Scientist: The target is a ChsH2 C-terminal OB-fold domain-containing protein from Pseudomonadota: MESLCPEVDYQKFLAEGRLMIQRSQSSGRYVFYPRVAEPVTGARDLEWVEACGKGTVYSTTVVRQKPPTPSYNVAVIDLEEGVRMLSCVEGIEPEAVCIGMPVQAKIVYRGDAALLVFEPA

The starting design is a 67-residue minibinder: SGEEAEEEEFFEMLIRLFKQVAEKVGKKFNKKFVRKALTELAKGTKDPIFRRAIKKAKERLLKMIPN

Structure prediction before any mutation:
Amino acid sequence: MESLCPEVDYQKFLAEGRLMIQRSQSSGRYVFYPRVAEPVTGARDLEWVEACGKGTVYSTTVVRQKPPTPSYNVAVIDLEEGVRMLSCVEGIEPEAVCIGMPVQAKIVYRGDAALLVFEPA
Amino acid sequence: SGEEAEEEEFFEMLIRLFKQVAEKVGKKFNKKFVRKALTELAKGTKDPIFRRAIKKAKERLLKMIPN
């Protein structure tokens, strides 16, 4: 009902330190990457819910570079709620990130924007 | 349309993430940086449906990045 601009709402929640995702009331499925599911059918049954922030690394890679430039991590995180997010795991060496590793969401402020990253749980 | 706007905002969030990652590792944010990261992530993804989704996201994201 209030989510006429869900992408704006998501960023507002993030700036407040809240990780919010959507859930369909009719199916109970969680949705991430804010979206109106079916614009014609009245599928405006998406509601915002706070995610617990717990997840596991679903897919990960180390992007290697010519020394001395450090390698970095890019990962897909599988939240407990069943949605997947492209992010990175910080706070450990990129090579130490592995599939199945438990992680916790962390909201960081860089520049004037809030960003969602993850760290080892 | 609303669906195009939602997709553009999703990709803008990814752009902000990659800018942050580039800054963290001392690299310029550009198409080459993003292409390399997503190409490697797709190679590391075992689920073929999700791998295809990563490759699609790469193609769209690269169109949004000026250079």

What does the site look like?

Colleague: It is mostly strands and loops. The target offers nonpolar side chains such as V74, L86 and L115, aromatics such as F32, Y33 and Y58, and several arginines, including R35 and R84. All the structures and binding effects here are computed, and none is measured.

Scientist: Each round is compared with the parent sequence, the best design so far. What does K27→H/D47→Y do?

Colleague: Predicted binding is weaker. Both substitutions alter charged loop residues, but neither design has a reliable placement on the target, so the cause is unclear. The start remains the parent.

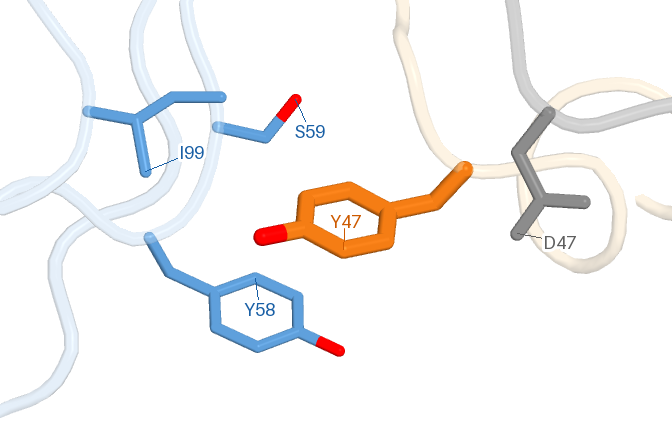
D47→Y near target Y58, S59 and I99, with the old binder laid onto the new pose, the old side chain gray, the new one orange and target residues blue. Throughout, dashed lines are the polar contacts of just the one model drawn; some don't hold up in repeat predictions, and the text doesn't count them.

Scientist: And E3→Q, in helix 1?

Colleague: Expected affinity is about the same. A negative charge near the binder's N-terminus goes, the pose stays uncertain, and the substitution is not kept.

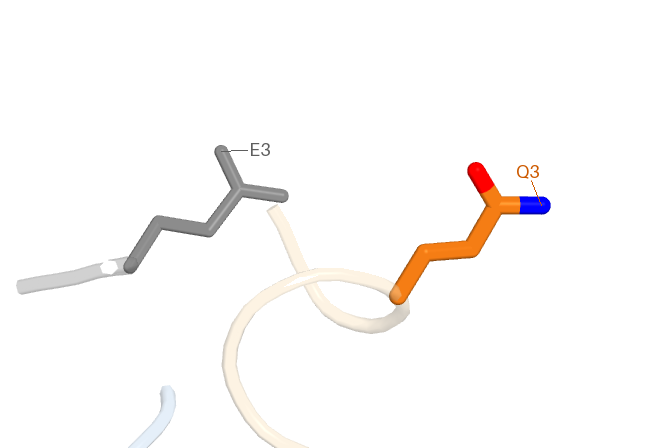
E3→Q, with no target residue near enough to draw.

Scientist: What about L38→Y, in helix 2?

Colleague: That design is less likely to bind, by the model. Tyrosine is bulkier and more polar than leucine and might disturb packing, though there is no dependable pose to check that against.

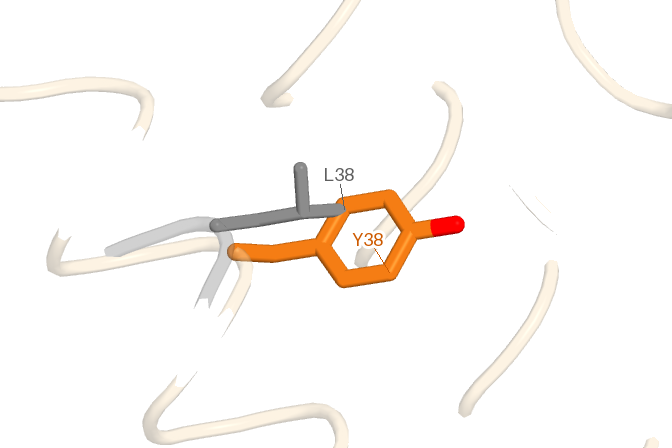
L38→Y, with the old binder overlaid on the new pose and no target residue in range.

Scientist: How does K36→W fare on the same helix?

Colleague: It is expected to reduce affinity. A flexible, charged side chain becomes a large aromatic one, but with both placements unsettled, no particular contact can be blamed.

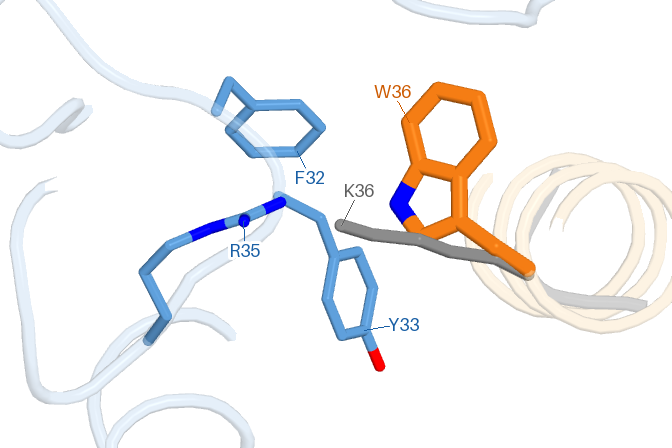
K36→W near target F32, Y33 and R35, with the old binder overlaid on the new pose.

Scientist: And K27→R, in the loop after helix 1?

Colleague: Predicted binding hardly moves. Arginine preserves the positive charge and long reach, and the binder still finds no definite seat.

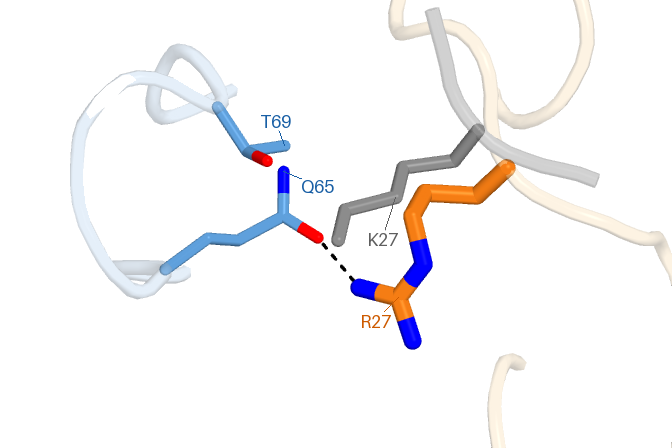
K27→R beside target Q65 and T69.

Scientist: What happens with R16→W, in helix 1?

Colleague: The design is about as likely to bind, by the model. The arginine has no trustworthy placement, whereas tryptophan lies against target Y10 and Y33. Aromatic rings suit each other, but this contact brings no clear advantage, so the parent stands.

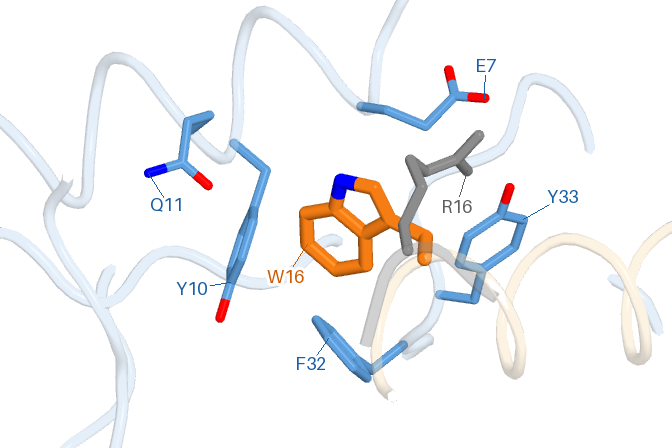
R16→W near target E7, Y10, Q11, F32 and Y33, with the old binder overlaid on the new pose.

Scientist: What of E3→K/A37→L?

Colleague: Expected affinity stays level. Reversing a charge in helix 1 while enlarging a nonpolar side chain in helix 2 leaves the pose unresolved.

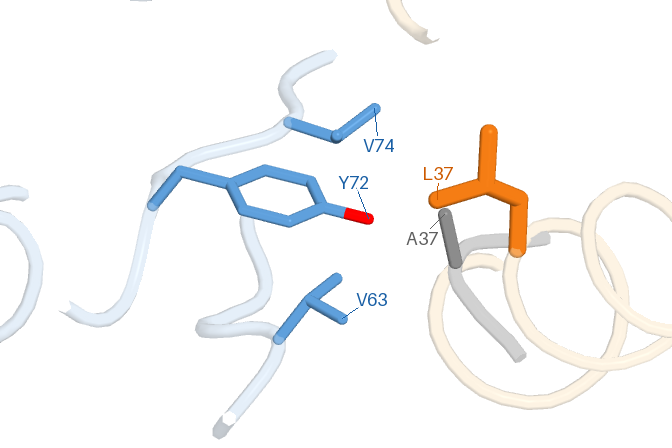
A37→L beside target V63, Y72 and V74.

Scientist: And R16→Q?

Colleague: It makes little difference to predicted binding. The arginine's contacts are uncertain, and the shorter, neutral glutamine forms no lasting one.

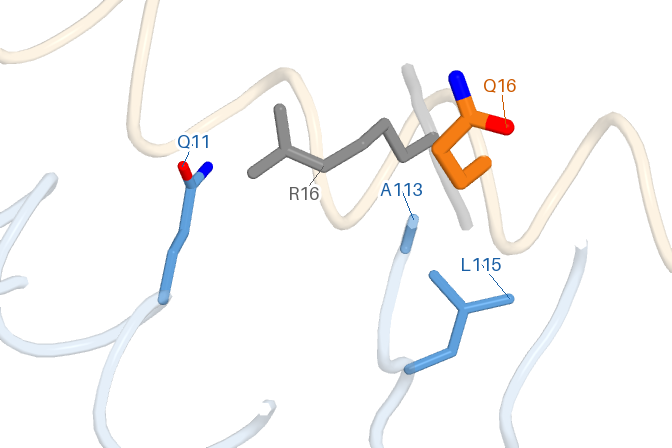
R16→Q near target Q11, A113 and L115.

Scientist: How about K36→Y?

Colleague: Predicted binding is weaker, with no reliable pose before or after. Both aromatics fare worse than lysine, so charge or flexibility may matter here. The parent sequence is still the start.

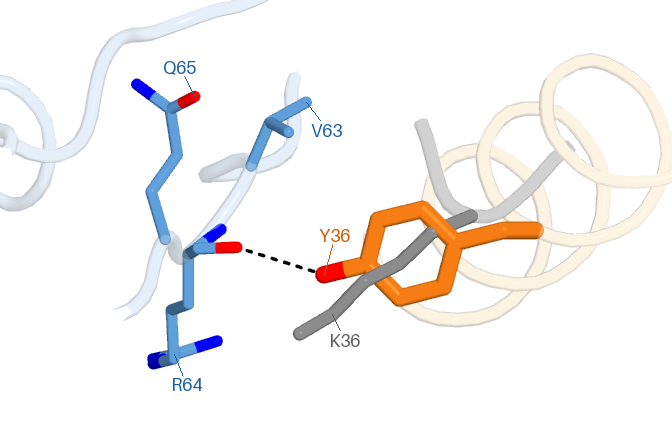
K36→Y beside target V63, R64 and Q65.

Scientist: What does F18→M do in helix 1?

Colleague: It is expected to enhance affinity, and it is carried forward. Where the parent has no settled pose, methionine now rests against target L86. A flexible nonpolar chain may fit that strand surface more easily than a rigid ring.

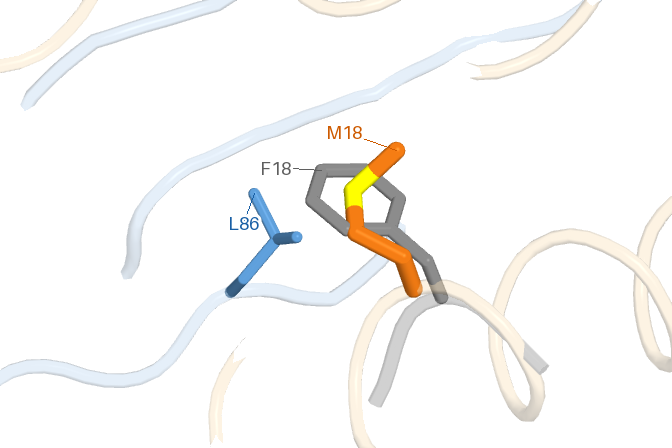
F18→M beside target L86, with the old binder overlaid on the new pose.

Scientist: And K24→I, farther along that helix?

Colleague: Predicted binding is much stronger, making this the new parent. Lysine lies against target C88, V108, L115 and V117 and forms a salt bridge with E90. Isoleucine gives up target E90 and V108, keeps the others, and hydrogen-bonds through its backbone to target R110, as binder E23 ceases to. Binder Q20 also gains a hydrogen bond to target Y33. This largely nonpolar patch probably prefers a compact hydrophobic group, even at the cost of a salt bridge.

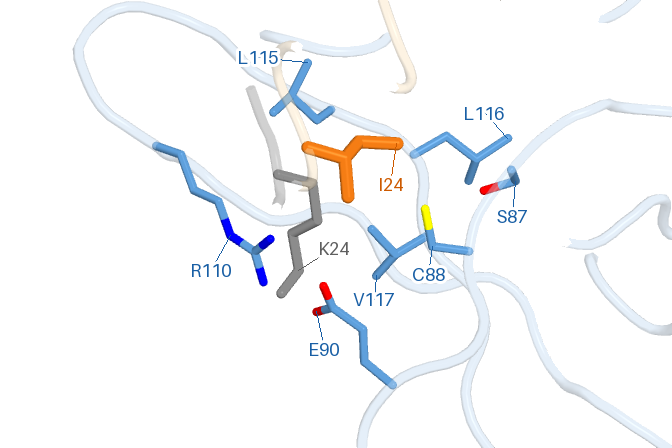
K24→I among target C88, E90, R110, L115 and V117.

Scientist: What comes of A37→G/E40→R, in helix 2?

Colleague: The design is far less likely to bind, by the model, and the pair is dropped. Glycine loses alanine's light touch on target V63. Arginine keeps glutamate's contacts with target T61 and adds V63 and the V62 backbone, but sits near the positive R64. Binder G44 also loses its backbone hydrogen bond to target T60. Charge repulsion, a helix loosened by glycine, or both could be responsible.

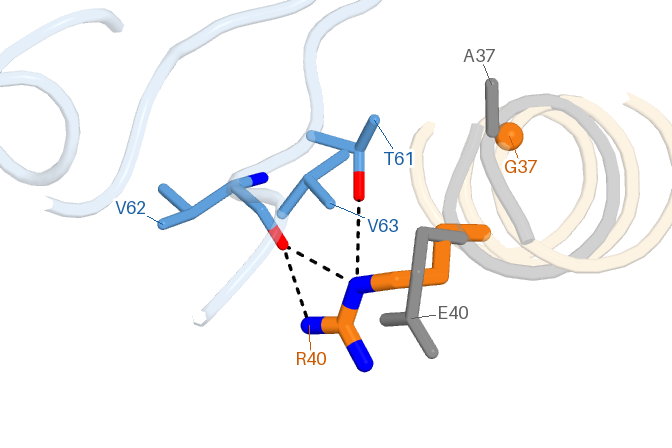
A37→G/E40→R beside target T61, V62 and V63.

Scientist: And F10→Y/F11→T, in helix 1?

Colleague: The pair is expected to enhance affinity greatly, and both join the parent. Neither phenylalanine holds a steady target contact, nor does the threonine, but tyrosine leans on target R84 and hydrogen-bonds to it. Binder E12 gains a salt bridge to target R35, and binder M13 reaches target M85 and L86. Meanwhile, binder Q20, G44 and K46 lose their contacts with target Y33, T60 and I99, respectively. The added hydroxyl plausibly suits arginine, but this round cannot separate the two substitutions.

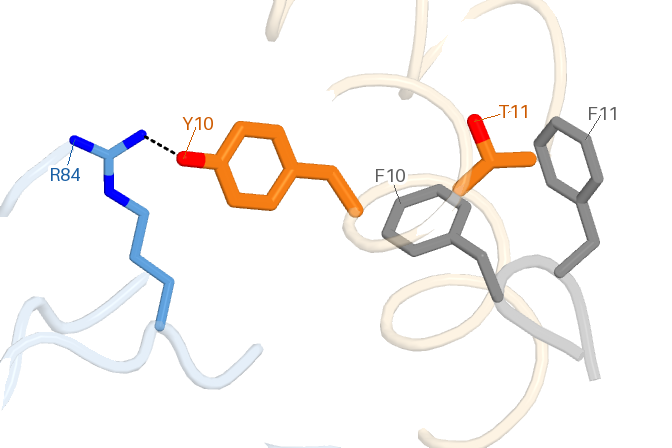
F10→Y/F11→T near target R84, with the old binder overlaid on the new pose.

Scientist: What about E23→I?

Colleague: Predicted binding is essentially unchanged, so glutamate stays. Either side chain on helix 1 meets target L115, suggesting that glutamate's carbon stem already supplies enough packing.

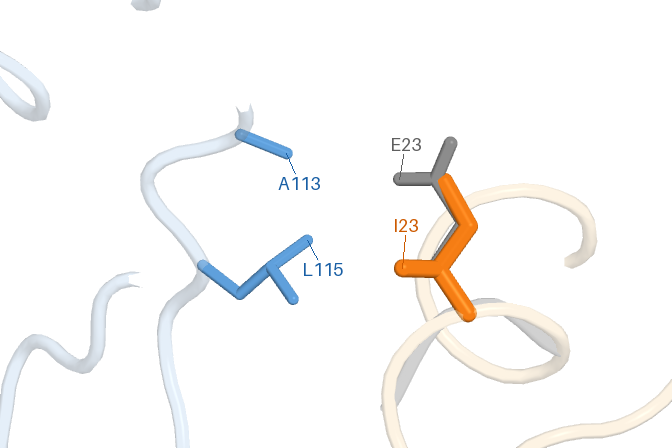
E23→I beside target A113 and L115.

Scientist: And E59→R, in helix 3?

Colleague: By the model, binding is about equally likely. Neither residue engages the target steadily, which may be why the charge reversal matters so little. It is left out.

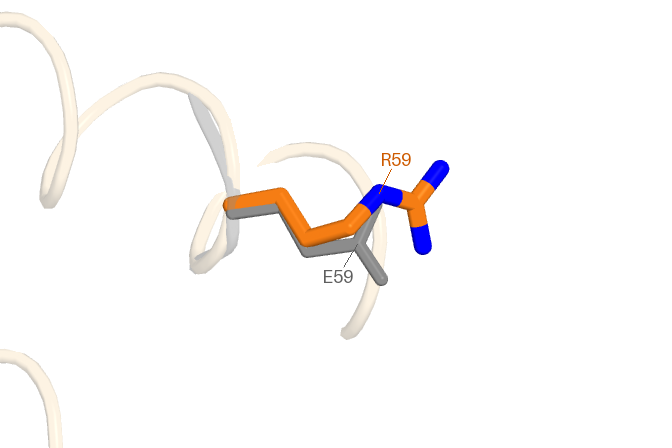
E59→R, with no target residue close enough to show.

Scientist: How does L17→F/A37→K turn out?

Colleague: Predicted binding is much weaker, so the parent holds. Leucine in helix 1 nestles against target F32, Y33, M85 and L86, whereas phenylalanine meets V74, L86, S87 and C88 in a shifted pose. In helix 2, alanine's glancing contacts with target T61, V63 and V74 give way to a lysine hydrogen bond with Q65. Binder V21 loses target V74 and L86, and binder E9 loses target P39. Extra bulk at either position may push the binder out of register.

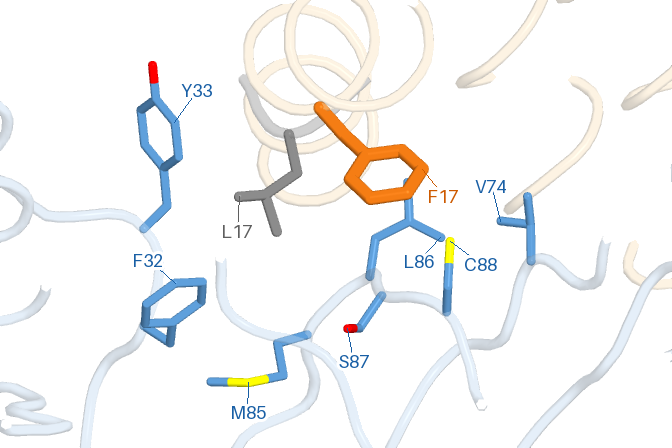
L17→F among target F32, Y33, V74, M85, L86, S87 and C88.

Scientist: What does F50→M do in helix 3?

Colleague: It makes the design more likely to bind, by the model, and is kept. Both side chains touch target Y58, V76 and R84, so the contact changes lie elsewhere. Binder E6 gains a salt bridge to target R84, and binder G44 and K46 recover target T60 and I99. Binder R16 loses a salt bridge to target E7, and binder L41 loses target V76. Methionine's flexibility may let the neighboring backbone settle closer.

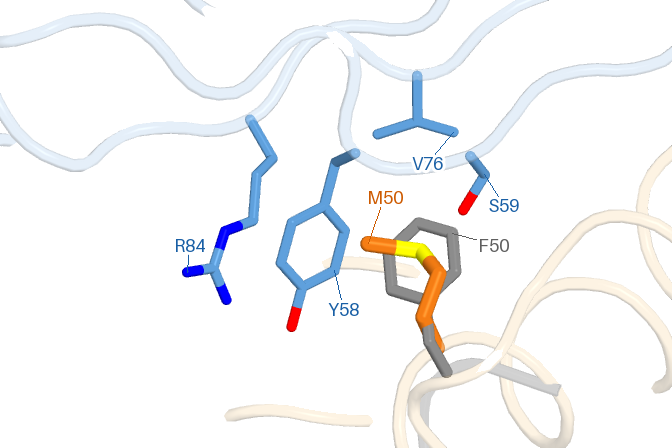
F50→M beside target Y58, S59, V76 and R84.

Scientist: And K27→I?

Colleague: Expected affinity is much the same, and lysine stays. Isoleucine retains the packing against target Y72 but cannot make lysine's hydrogen bond to target Q65, and binder E9 slips off target P39. Neither lost contact seems decisive.

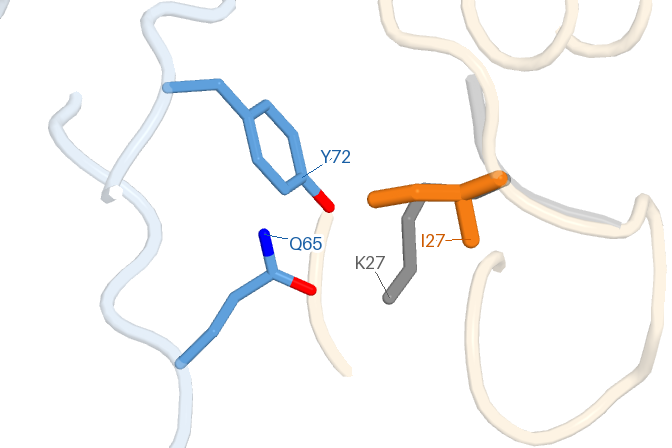
K27→I beside target Q65 and Y72.

Scientist: What about L17→K/L41→I?

Colleague: Predicted binding holds about level, so the pair is not adopted. Lysine loses leucine's contact with target M85 but still lies along F32, Y33 and L86, and hydrogen-bonds to the L86 backbone. Isoleucine in helix 2 keeps target S59, T60, T61 and V74 and adds A75. Binder Q20 and E40 gain contacts while M13, V21 and K27 lose some. Lysine's slender carbon chain may stand in for leucine, though the two substitutions could also offset each other.

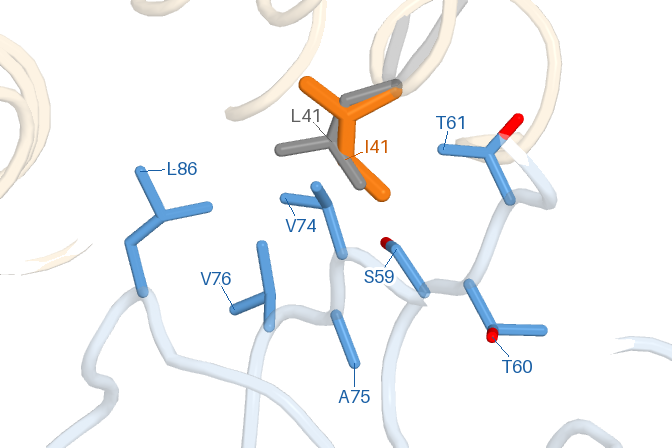
L41→I among target S59, T60, T61, V74, A75, V76 and L86.

Scientist: Which design comes out best overall?

Colleague: The one carrying F10→Y/F11→T/F18→M/K24→I/F50→M, with a confidently modelled interface and far stronger predicted binding than the start: SGEEAEEEEYTEMLIRLMKQVAEIVGKKFNKKFVRKALTELAKGTKDPIMRRAIKKAKERLLKMIPN

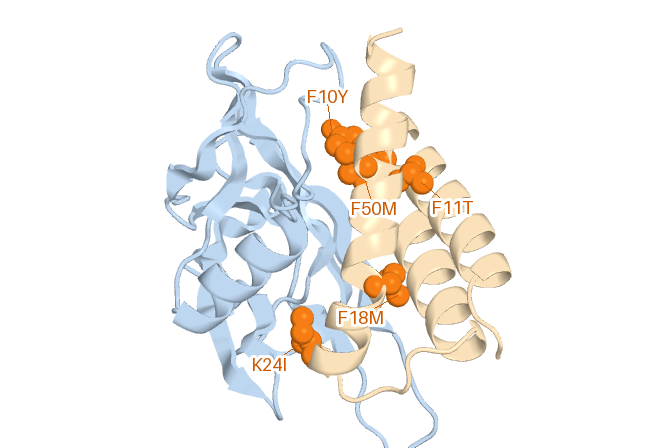
The whole final complex, with the target pale blue, the binder pale orange and side chains that differ from the start as orange spheres.

Scientist: So what does this target want from a binder?

Colleague: The predictions favor a nonpolar face on helix 1, with binder M13, L14, L17, M18 and V21 gathered around target L86, and binder I24 covering target C88, L115 and V117. They prefer methionine to phenylalanine at binder positions 18 and 50.

Around that core, they favor polar partners for the target's arginines. Binder E6, E9 and E12 pair with target R84, R29 and R35, and binder Y10, introduced together with T11, hydrogen-bonds to target R84. Binder E40, L41, G44, T45 and D47 follow the target strand from Y58 to T61, combining packing with hydrogen bonds, some through the backbone.

On the binder, the predictions argue against tryptophan or tyrosine at 36, tyrosine at 38 and K27→H/D47→Y. They most strongly disfavor A37→G/E40→R, which brings positive charge near target R64, and L17→F/A37→K, which adds bulk and shifts the pose.